# A minibinder against a Kribbella Y4mF family regulator

A valine on one of the target's strands sits at the heart of this site, where side chains from a strand and two helices of the starting binder converge. The target is a Y4mF family transcriptional regulator from Kribbella, possibly just one domain of it, and the binder is an 85-residue miniprotein. All structures and binding outcomes here are computational estimates, and none has been measured.

Target sequence: MEIRSAHDLGAAVRQARARRRLTQEQLAREAGVSREWLIRLERGHARLELQLVLNTLAAAGLTLLVSDDDAATEDPTETAWEEVFSPLTAREPEHRRAVDG

Starting binder: SSPPEYPANINLKIKDENGGISYFRMNPAQMSKEEAELLLSIVEYLLEKYKDKPESKTYIRLLRYRADLKYVLLEYYGVDVDEQQ

Folding the sequences together gives this model.
């Protein structure tokens, strides 16, 4: 699964919870968060406390790792995208960023 | 000048207990303020975790991620995470 947003992060947590056959209430209890807090995380809210996010990942059986150059070779889609669109992205003038050039 | 993938995607992983991997591919210039703040918190957590290996590729990449996230928060959203507003 690729995580491109807080919504995708929430989906990853939901899938891990479903794999363990836990309800939201059960996972929330194991993570030490309220059920409402977990619903916000699973819906893709990003205004969340880091420690509670980490506790929820652990309770869902997820481990956070750093992706380095080796991860790029493990993901041919990422490498292919970077090579394919690089010439095109050099021509993006009028977006939301005034200070980036 | 504008680099081709500026700013670059932030690449992290989440590994499940069965060996399955989910890949973070979040671009700091396209995320919301709240997403950037959350991801900065994650990157700072990882920097603390890897602080005993400051010359590693992992640590150096995390430093770049932190710099990119702080830049976006300040320039796009006016948020100075070092408490300078």
């Amino acid at each position: 699964m690729e995580i491109r947003s807080a919504h995708d992060l929430g989906a990853a947590v939901r899938q891990a919870r479903a794999r363990r056959r836990l309800t939201q209430e059960q996972l929330a209890r194991e993570a030490g968060v309220s059920r409402e807090w977990l619903i916000r995380l699973e819906r893709g809210h990003a205004r969340l406390e880091l420690q509670l996010v980490l506790n929820t990942l652990a309770a869902a059986g997820l481990t956070l790792l750093v992706s380095d150059d080796d991860a790029a070779t493990e993901d041919p889609t990422e490498t292919a995208w970077e090579e394919v669109f690089s010439p095109l992205t050099a021509r993006e003038p009028e977006h939301r960023r005034a200070v980036d050039g | 000048s504008s680099p081709p993938e500026y700013p670059a995607n932030i690449n992290l992983k989440i590994k499940d207990e069965n060996g399955g991997i989910s890949y973070f591919r979040m671009n700091p210039a396209q995320m919301s303020k709240e997403e950037a703040e959350l991801l900065l918190s994650i990157v700072e957590y990882l920097l603390e975790k890897y602080k005993d290996k400051p010359e590693s590729k992992t640590y150096i990449r995390l430093l770049r991620y932190r710099a990119d996230l702080k830049y976006v928060l300040l320039e796009y959203y006016g948020v100075d995470v070092d408490e300078q507003q």

The valine is target Val66. The binder's first strand pairs with the target strand that carries it, and the second pairs with target Met1 and Ile3. The binder's first helix runs from target Ala6 and Ala46 across Leu50, Leu54 and Leu64, and its second helix lies near Val66 and Asp69.

Every swap is in the binder. Each mutant is made from the best design so far and compared with it, and swaps carry forward only where stated.

## The first strand and its neighbours

Swapping Asn18 to Ser is expected to leave affinity about the same. The asparagine, in the loop after the first strand, only grazes target Arg19, and serine makes no lasting contact. The binder settles a little differently, with Asp16 against target Leu62 and Glu17 against target Gly61, for no net benefit.

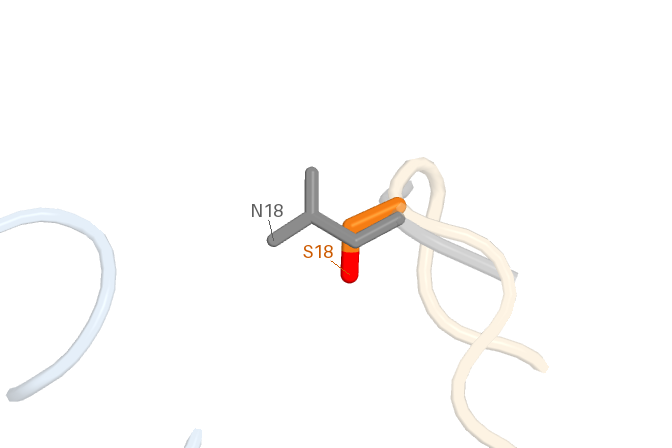
Asn18 to Ser, old binder overlaid on the new pose, with the old side chain gray and the new one orange; target residues, blue in these close-ups, are too distant to appear. The close-ups each come from a single predicted structure, whose polar contacts are dashed; the text goes by what most predictions agree on, which may be fewer bonds.

The mutant combining Leu12 to Ile and Tyr45 to Lys is far less likely to bind, by the model. Leu12 rests against target Val66, and Tyr45 covers target Leu54 and Leu64, but the mutant cannot be placed reliably. Replacing an aromatic ring with a charge beside those leucines is a plausible cause, though the strand swap may contribute.

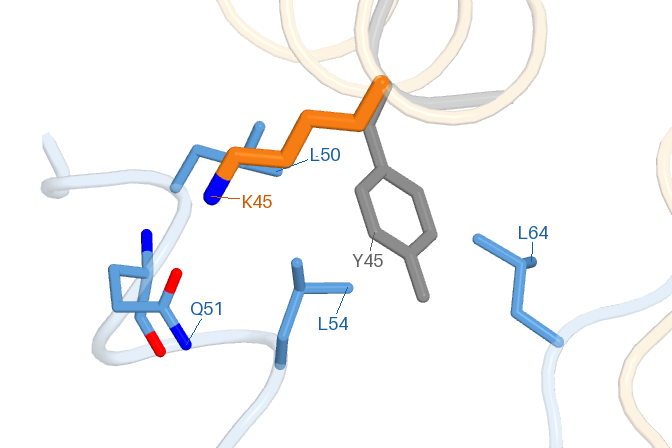
Tyr45 to Lys, overlaid on the earlier design's pose, with target Leu50, Gln51, Leu54 and Leu64.

With Asn11 to His, the predicted stability of the complex hardly changes. Asn11, just ahead of the first strand, shares a backbone hydrogen bond with target Ser67, whereas histidine only brushes that residue. This end of the pairing seems able to loosen at little cost.

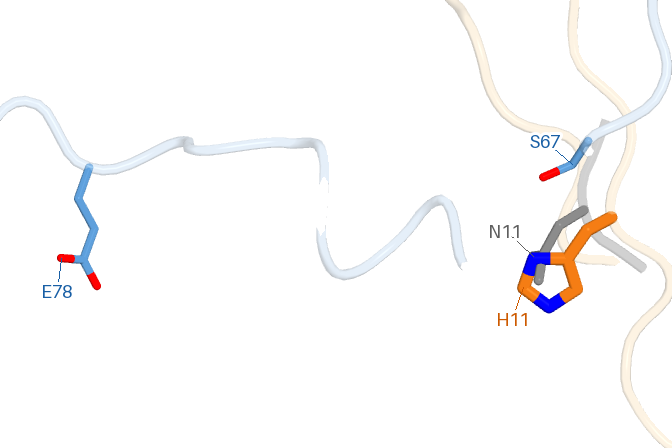
Asn11 to His, with target Ser67 and Glu78.

Lys15 to Met is expected to enhance affinity, and the mutant becomes the best design so far. Both residues bond through the backbone to target Thr63 and lie against target Leu65. Methionine offers similar reach without a charge, which probably suits the leucine better. The binder also moves, bringing Ile14 onto target Ile3, Phe24 onto target Leu64 and Asn11 closer to target Ser67, while Arg25 loses its salt bridge to target Glu2.

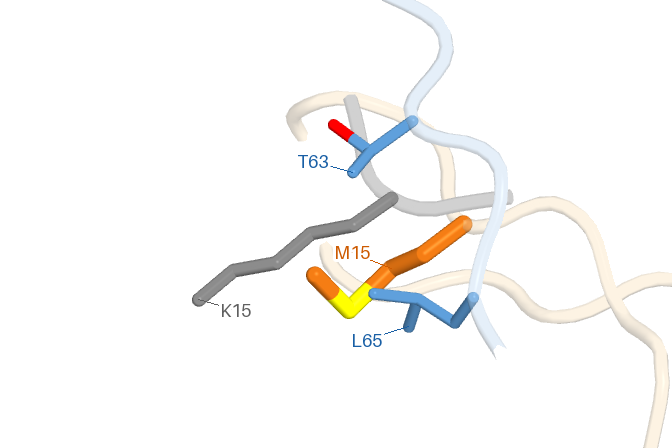
Lys15 to Met, with target Thr63 and Leu65.

## The helices and the flanking loops

Changing Leu46 to Phe is predicted to stabilize the complex, so it joins Met15 in the best design so far. From the first helix, the leucine reaches only target Val66, while the ring spreads over target Leu64, Leu65 and Val66. Fuller coverage of this hydrophobic strand apparently outweighs the loss of Asp16's packing against target Arg19 and of Ile21's backbone bond to target Met1.

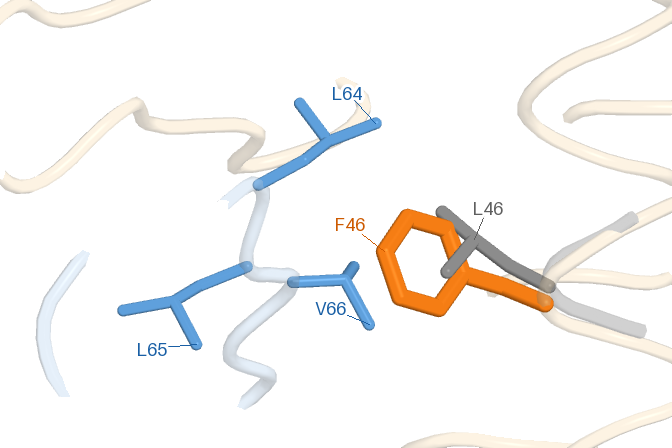
Leu46 to Phe, old binder overlaid on the new pose, with target Leu64, Leu65 and Val66.

Together, Leu12 to Met and Glu35 to Asp are expected to reduce affinity. Methionine keeps the contact with target Val66. Aspartate, a carbon shorter than glutamate, still touches target Ser5 and bonds to the backbone of target Ala6, but no longer nestles against Ala6 or Ala46. Leu38 picks up those alanines, and Glu34 leaves Ala46. Shorter reach may explain the decline, although the two swaps cannot be separated.

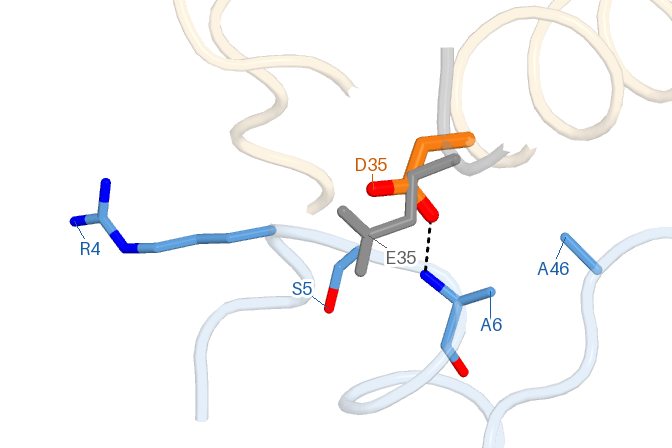
Glu35 to Asp, with target Arg4, Ser5, Ala6 and Ala46.

The Arg64 to Leu mutant is about as likely to bind as its parent, by the model. Neither side chain at this second-helix position stays in touch with the target, so the added hydrophobic surface has no partner.

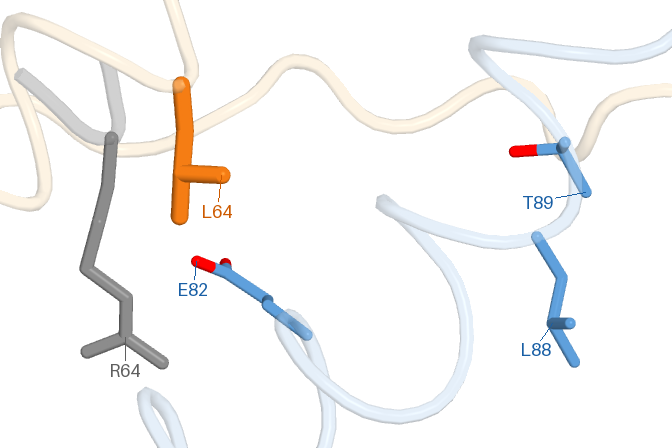
Arg64 to Leu, with target Glu82, Leu88 and Thr89.

Pairing Asn11 to Gln with Phe46 to Arg is predicted to destabilize the complex severely. The parent has Asn11 against target Ser67 and Phe46 over target Leu64 to Val66, and no dependable arrangement emerges for the mutant. Since position 11 tolerates histidine, suspicion falls mainly on the arginine, which would put a charge on a hydrophobic surface.

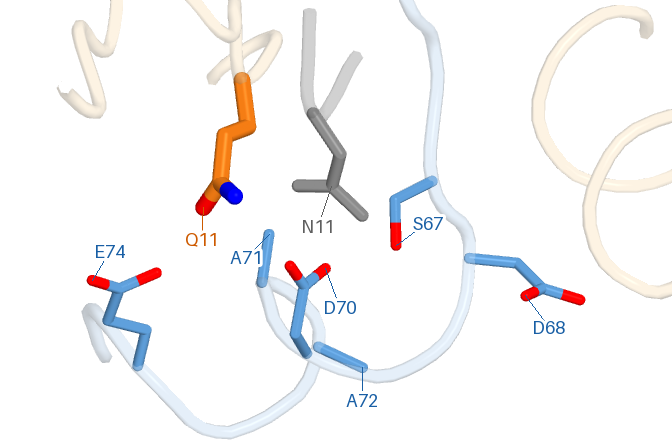
Asn11 to Gln, overlaid on the earlier design's pose, with target Ser67, Asp68, Asp70 and Ala71.

Pro7 to Tyr with Leu38 to Phe makes little difference to expected affinity. Loop position 7 has no stable contact either way. On the first helix, Leu38 skims target Leu9, Ala46 and Leu48, whereas phenylalanine sits firmly against target Leu9, Leu48, Leu50 and Val53. However, Glu34 and Glu35 come away from target Ala46, and Ile42 from target Leu50. The larger ring seems to trade one set of contacts for another.

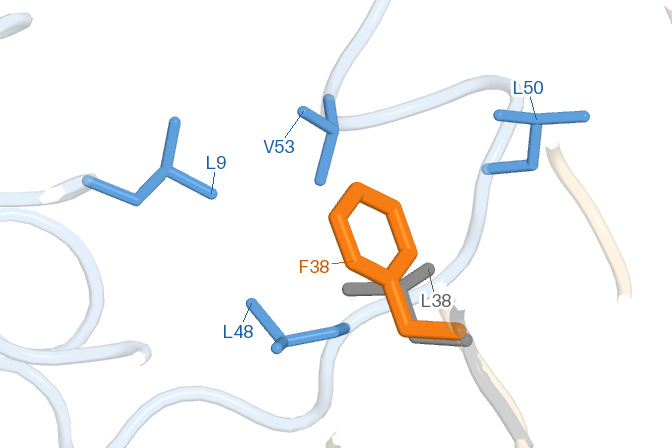
Leu38 to Phe, old binder overlaid on the new pose, with target Leu9, Leu48, Leu50 and Val53.

Swapping Glu34 to Met makes the binder much less likely to bind, by the model. The glutamate lies against target Ala46 and Arg47 and forms a salt bridge with the arginine. Methionine cannot pair with that charge and instead contacts target Gly44, His45 and Ala46. This suggests that an acid helps position this end of the first helix.

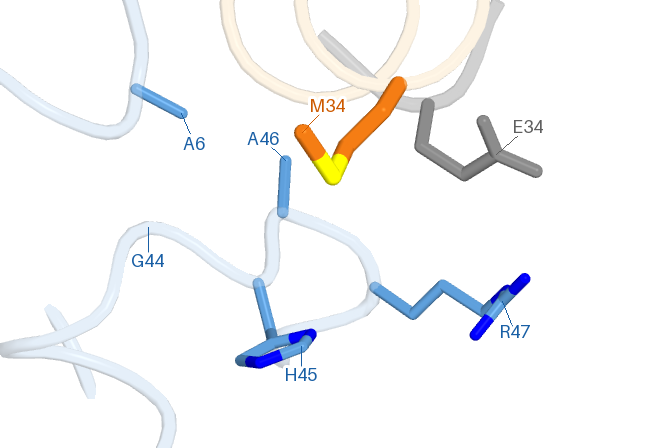
Glu34 to Met, old binder overlaid on the new pose, with target Gly44, His45, Ala46 and Arg47.

Predicted stability stays essentially level with Ala8 to Val. Neither residue in this loop holds on to the target, and although Asp16 regains its packing against target Arg19, that brings no clear advantage.

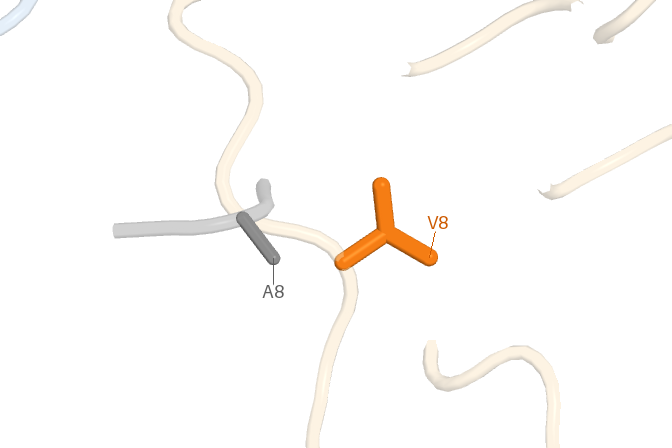
Ala8 to Val, old binder overlaid on the new pose, with no target residue near enough to draw.

Combining Pro7 to Tyr and Glu35 to Thr is expected to reduce affinity sharply. Tyr7 again finds no partner. Short, branched threonine makes only glancing contact with target Ala6 and Ala46, giving up glutamate's contact with target Ser5 and its hydrogen bond to the Ala6 backbone. The strand pairing also loosens near target Leu65 and Ser67, despite some new contacts. Because Tyr7 is tolerated alongside Phe38, threonine is the likelier cause.

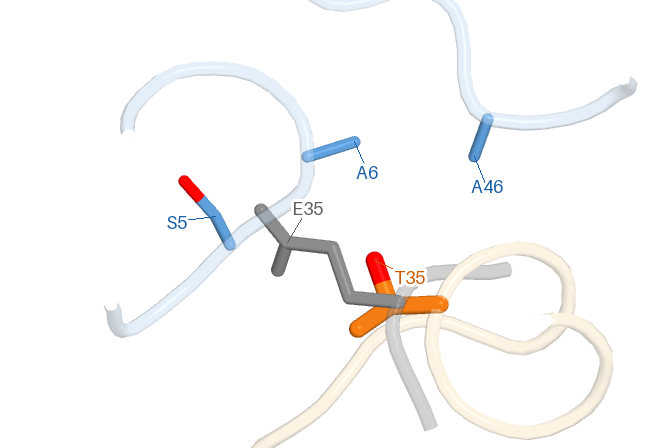
Glu35 to Thr, with target Ser5, Ala6 and Ala46.

For Glu34 to Pro plus Ile42 to Glu, the prediction is a strongly destabilized complex. The mutant has no trustworthy binding geometry, and either swap could be responsible. Proline removes the acid that pairs with target Arg47 and may distort the helix, while glutamate puts a charge where Ile42 meets target Leu50 and Leu64.

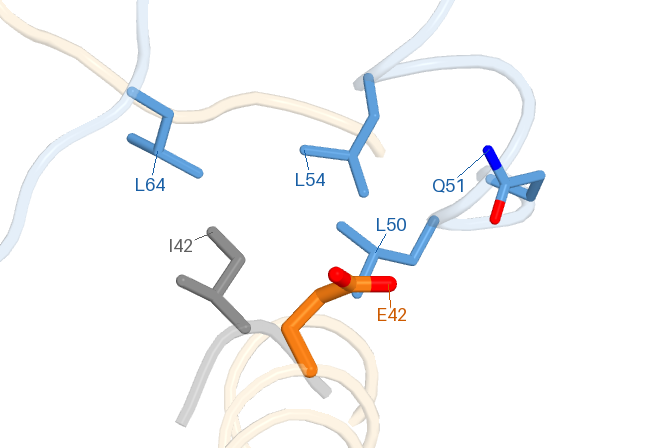
Ile42 to Glu, overlaid on the earlier design's pose, with target Leu50, Gln51, Leu54 and Leu64.

## The second strand and the surroundings of target Val66

Ala8 to Asn with Tyr23 to Lys leaves the modelled likelihood of binding much as it was. Position 8 stays clear of the target. Lys23 makes the same backbone hydrogen bonds to target Met1 and Ile3 as the tyrosine, which probably explains why so different a side chain is tolerated.

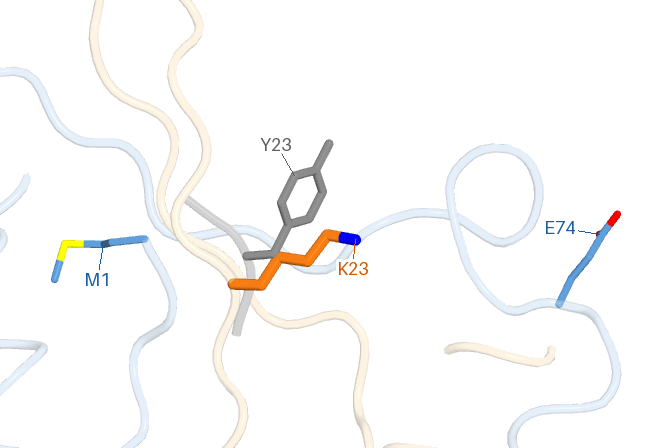
Tyr23 to Lys, with target Met1 and Glu74.

No real change in affinity is expected from Tyr50 to Lys. Both side chains touch target Val66 from the first helix. Lysine's hydrocarbon stem may be enough here, with its charged tip free to stay in water.

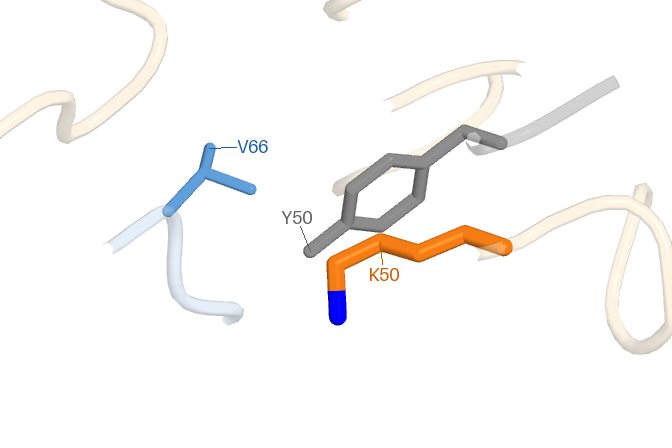
Tyr50 to Lys, with target Val66.

Ile21 to Met is predicted neither to stabilize nor to destabilize the complex appreciably. Isoleucine has only marginal contact with target Met1, and methionine restores the backbone hydrogen bond to it. That bond at the fringe of the pairing seems to add little.

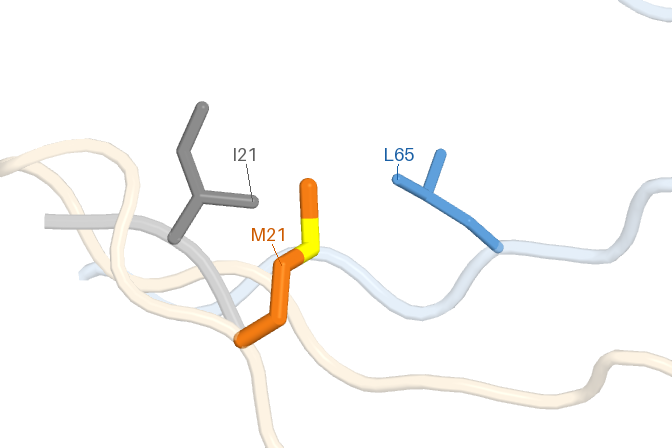
Ile21 to Met, with target Leu65.

By the model, the Arg25 to Pro mutant is far less likely to bind. Arg25, just past the second strand, lies against target Glu2 and Arg4 and shares a backbone hydrogen bond with target Ile3. Proline touches Ile3 and Arg4 but has no amide hydrogen to donate, and the bond disappears. The disruption appears to spread: Met26 leaves target Arg4 and Ser5, and Glu35 loses its bond to target Ala6. New bonds from Asn9 and Asn11 to target Asp69 do not compensate.

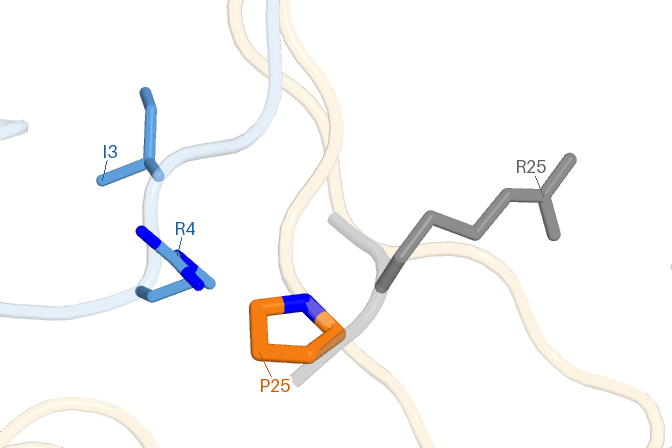
Arg25 to Pro, old binder overlaid on the new pose, with target Ile3 and Arg4.

Ala8 to Met together with Thr58 to Ile is expected to enhance affinity, and both swaps are kept. Met8 makes no sustained contact. On the second helix, Thr58 touches and hydrogen-bonds to target Asp68, whereas isoleucine gives up the bond and lies against both target Ser67 and Asp68. Broader packing is a reasonable explanation, but neither swap is tested alone.

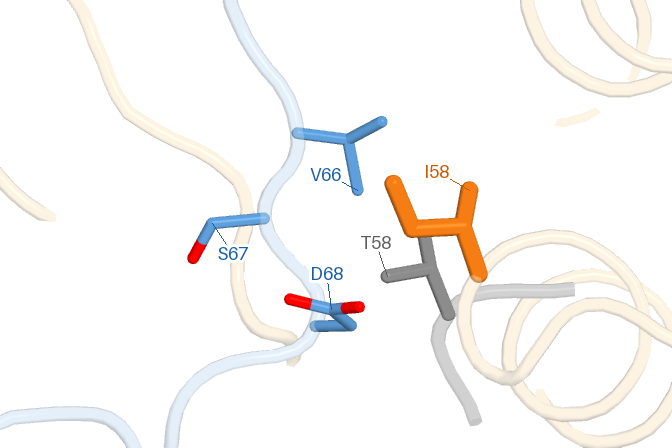
Thr58 to Ile, with target Val66, Ser67 and Asp68.

## The resulting interface

The best design overall carries Ala8 to Met, Lys15 to Met, Leu46 to Phe and Thr58 to Ile. By the model, it is far more likely to bind than the starting design, and its interface is predicted with confidence.

Best binder: SSPPEYPMNINLKIMDENGGISYFRMNPAQMSKEEAELLLSIVEYFLEKYKDKPESKIYIRLLRYRADLKYVLLEYYGVDVDEQQ

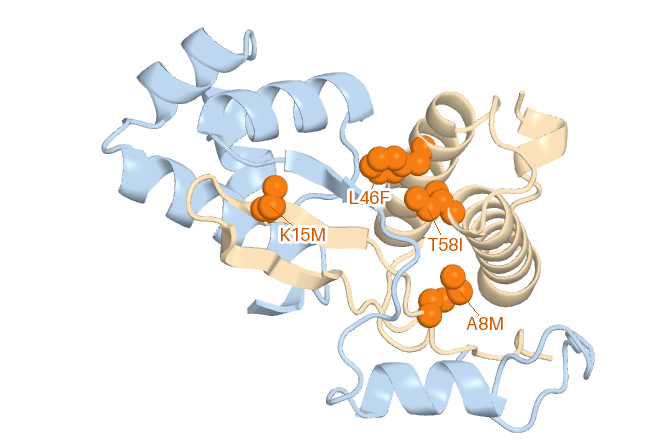
The whole complex, with the target pale blue, the binder pale orange and the side chains that differ from the start as orange spheres.

## What this target wants

The predictions favor a binder that pairs with both target strands, using the backbone of Lys13 and Met15 along target Thr63 to Leu65, and of Tyr23 and Arg25 along target Met1 to Ile3. Over the hydrophobic surface they favor nonpolar side chains: methionine at binder position 15 beside target Leu65, and phenylalanine at 46 across target Leu64 to Val66. Evidence from paired swaps also supports keeping binder Ile42 and Tyr45 by target Leu50 and Leu54, and using Ile58 by target Ser67 and Asp68.

Near target Ala6 and Ala46, the predictions favor glutamate at binder positions 34 and 35. Position 35 seems to need the length. Position 34 seems to need the acid, although its salt bridge to target Arg47 does not persist in the best design.

The changes to avoid are proline at binder position 25, methionine at 34 and, less certainly, shorter side chains at 35 or charges at 42, 45 and 46. Binder positions 11, 18, 21, 23, 50 and 64 accept at least one alternative with little predicted effect, and extra contacts from position 38 bring no net gain when neighbouring ones are lost.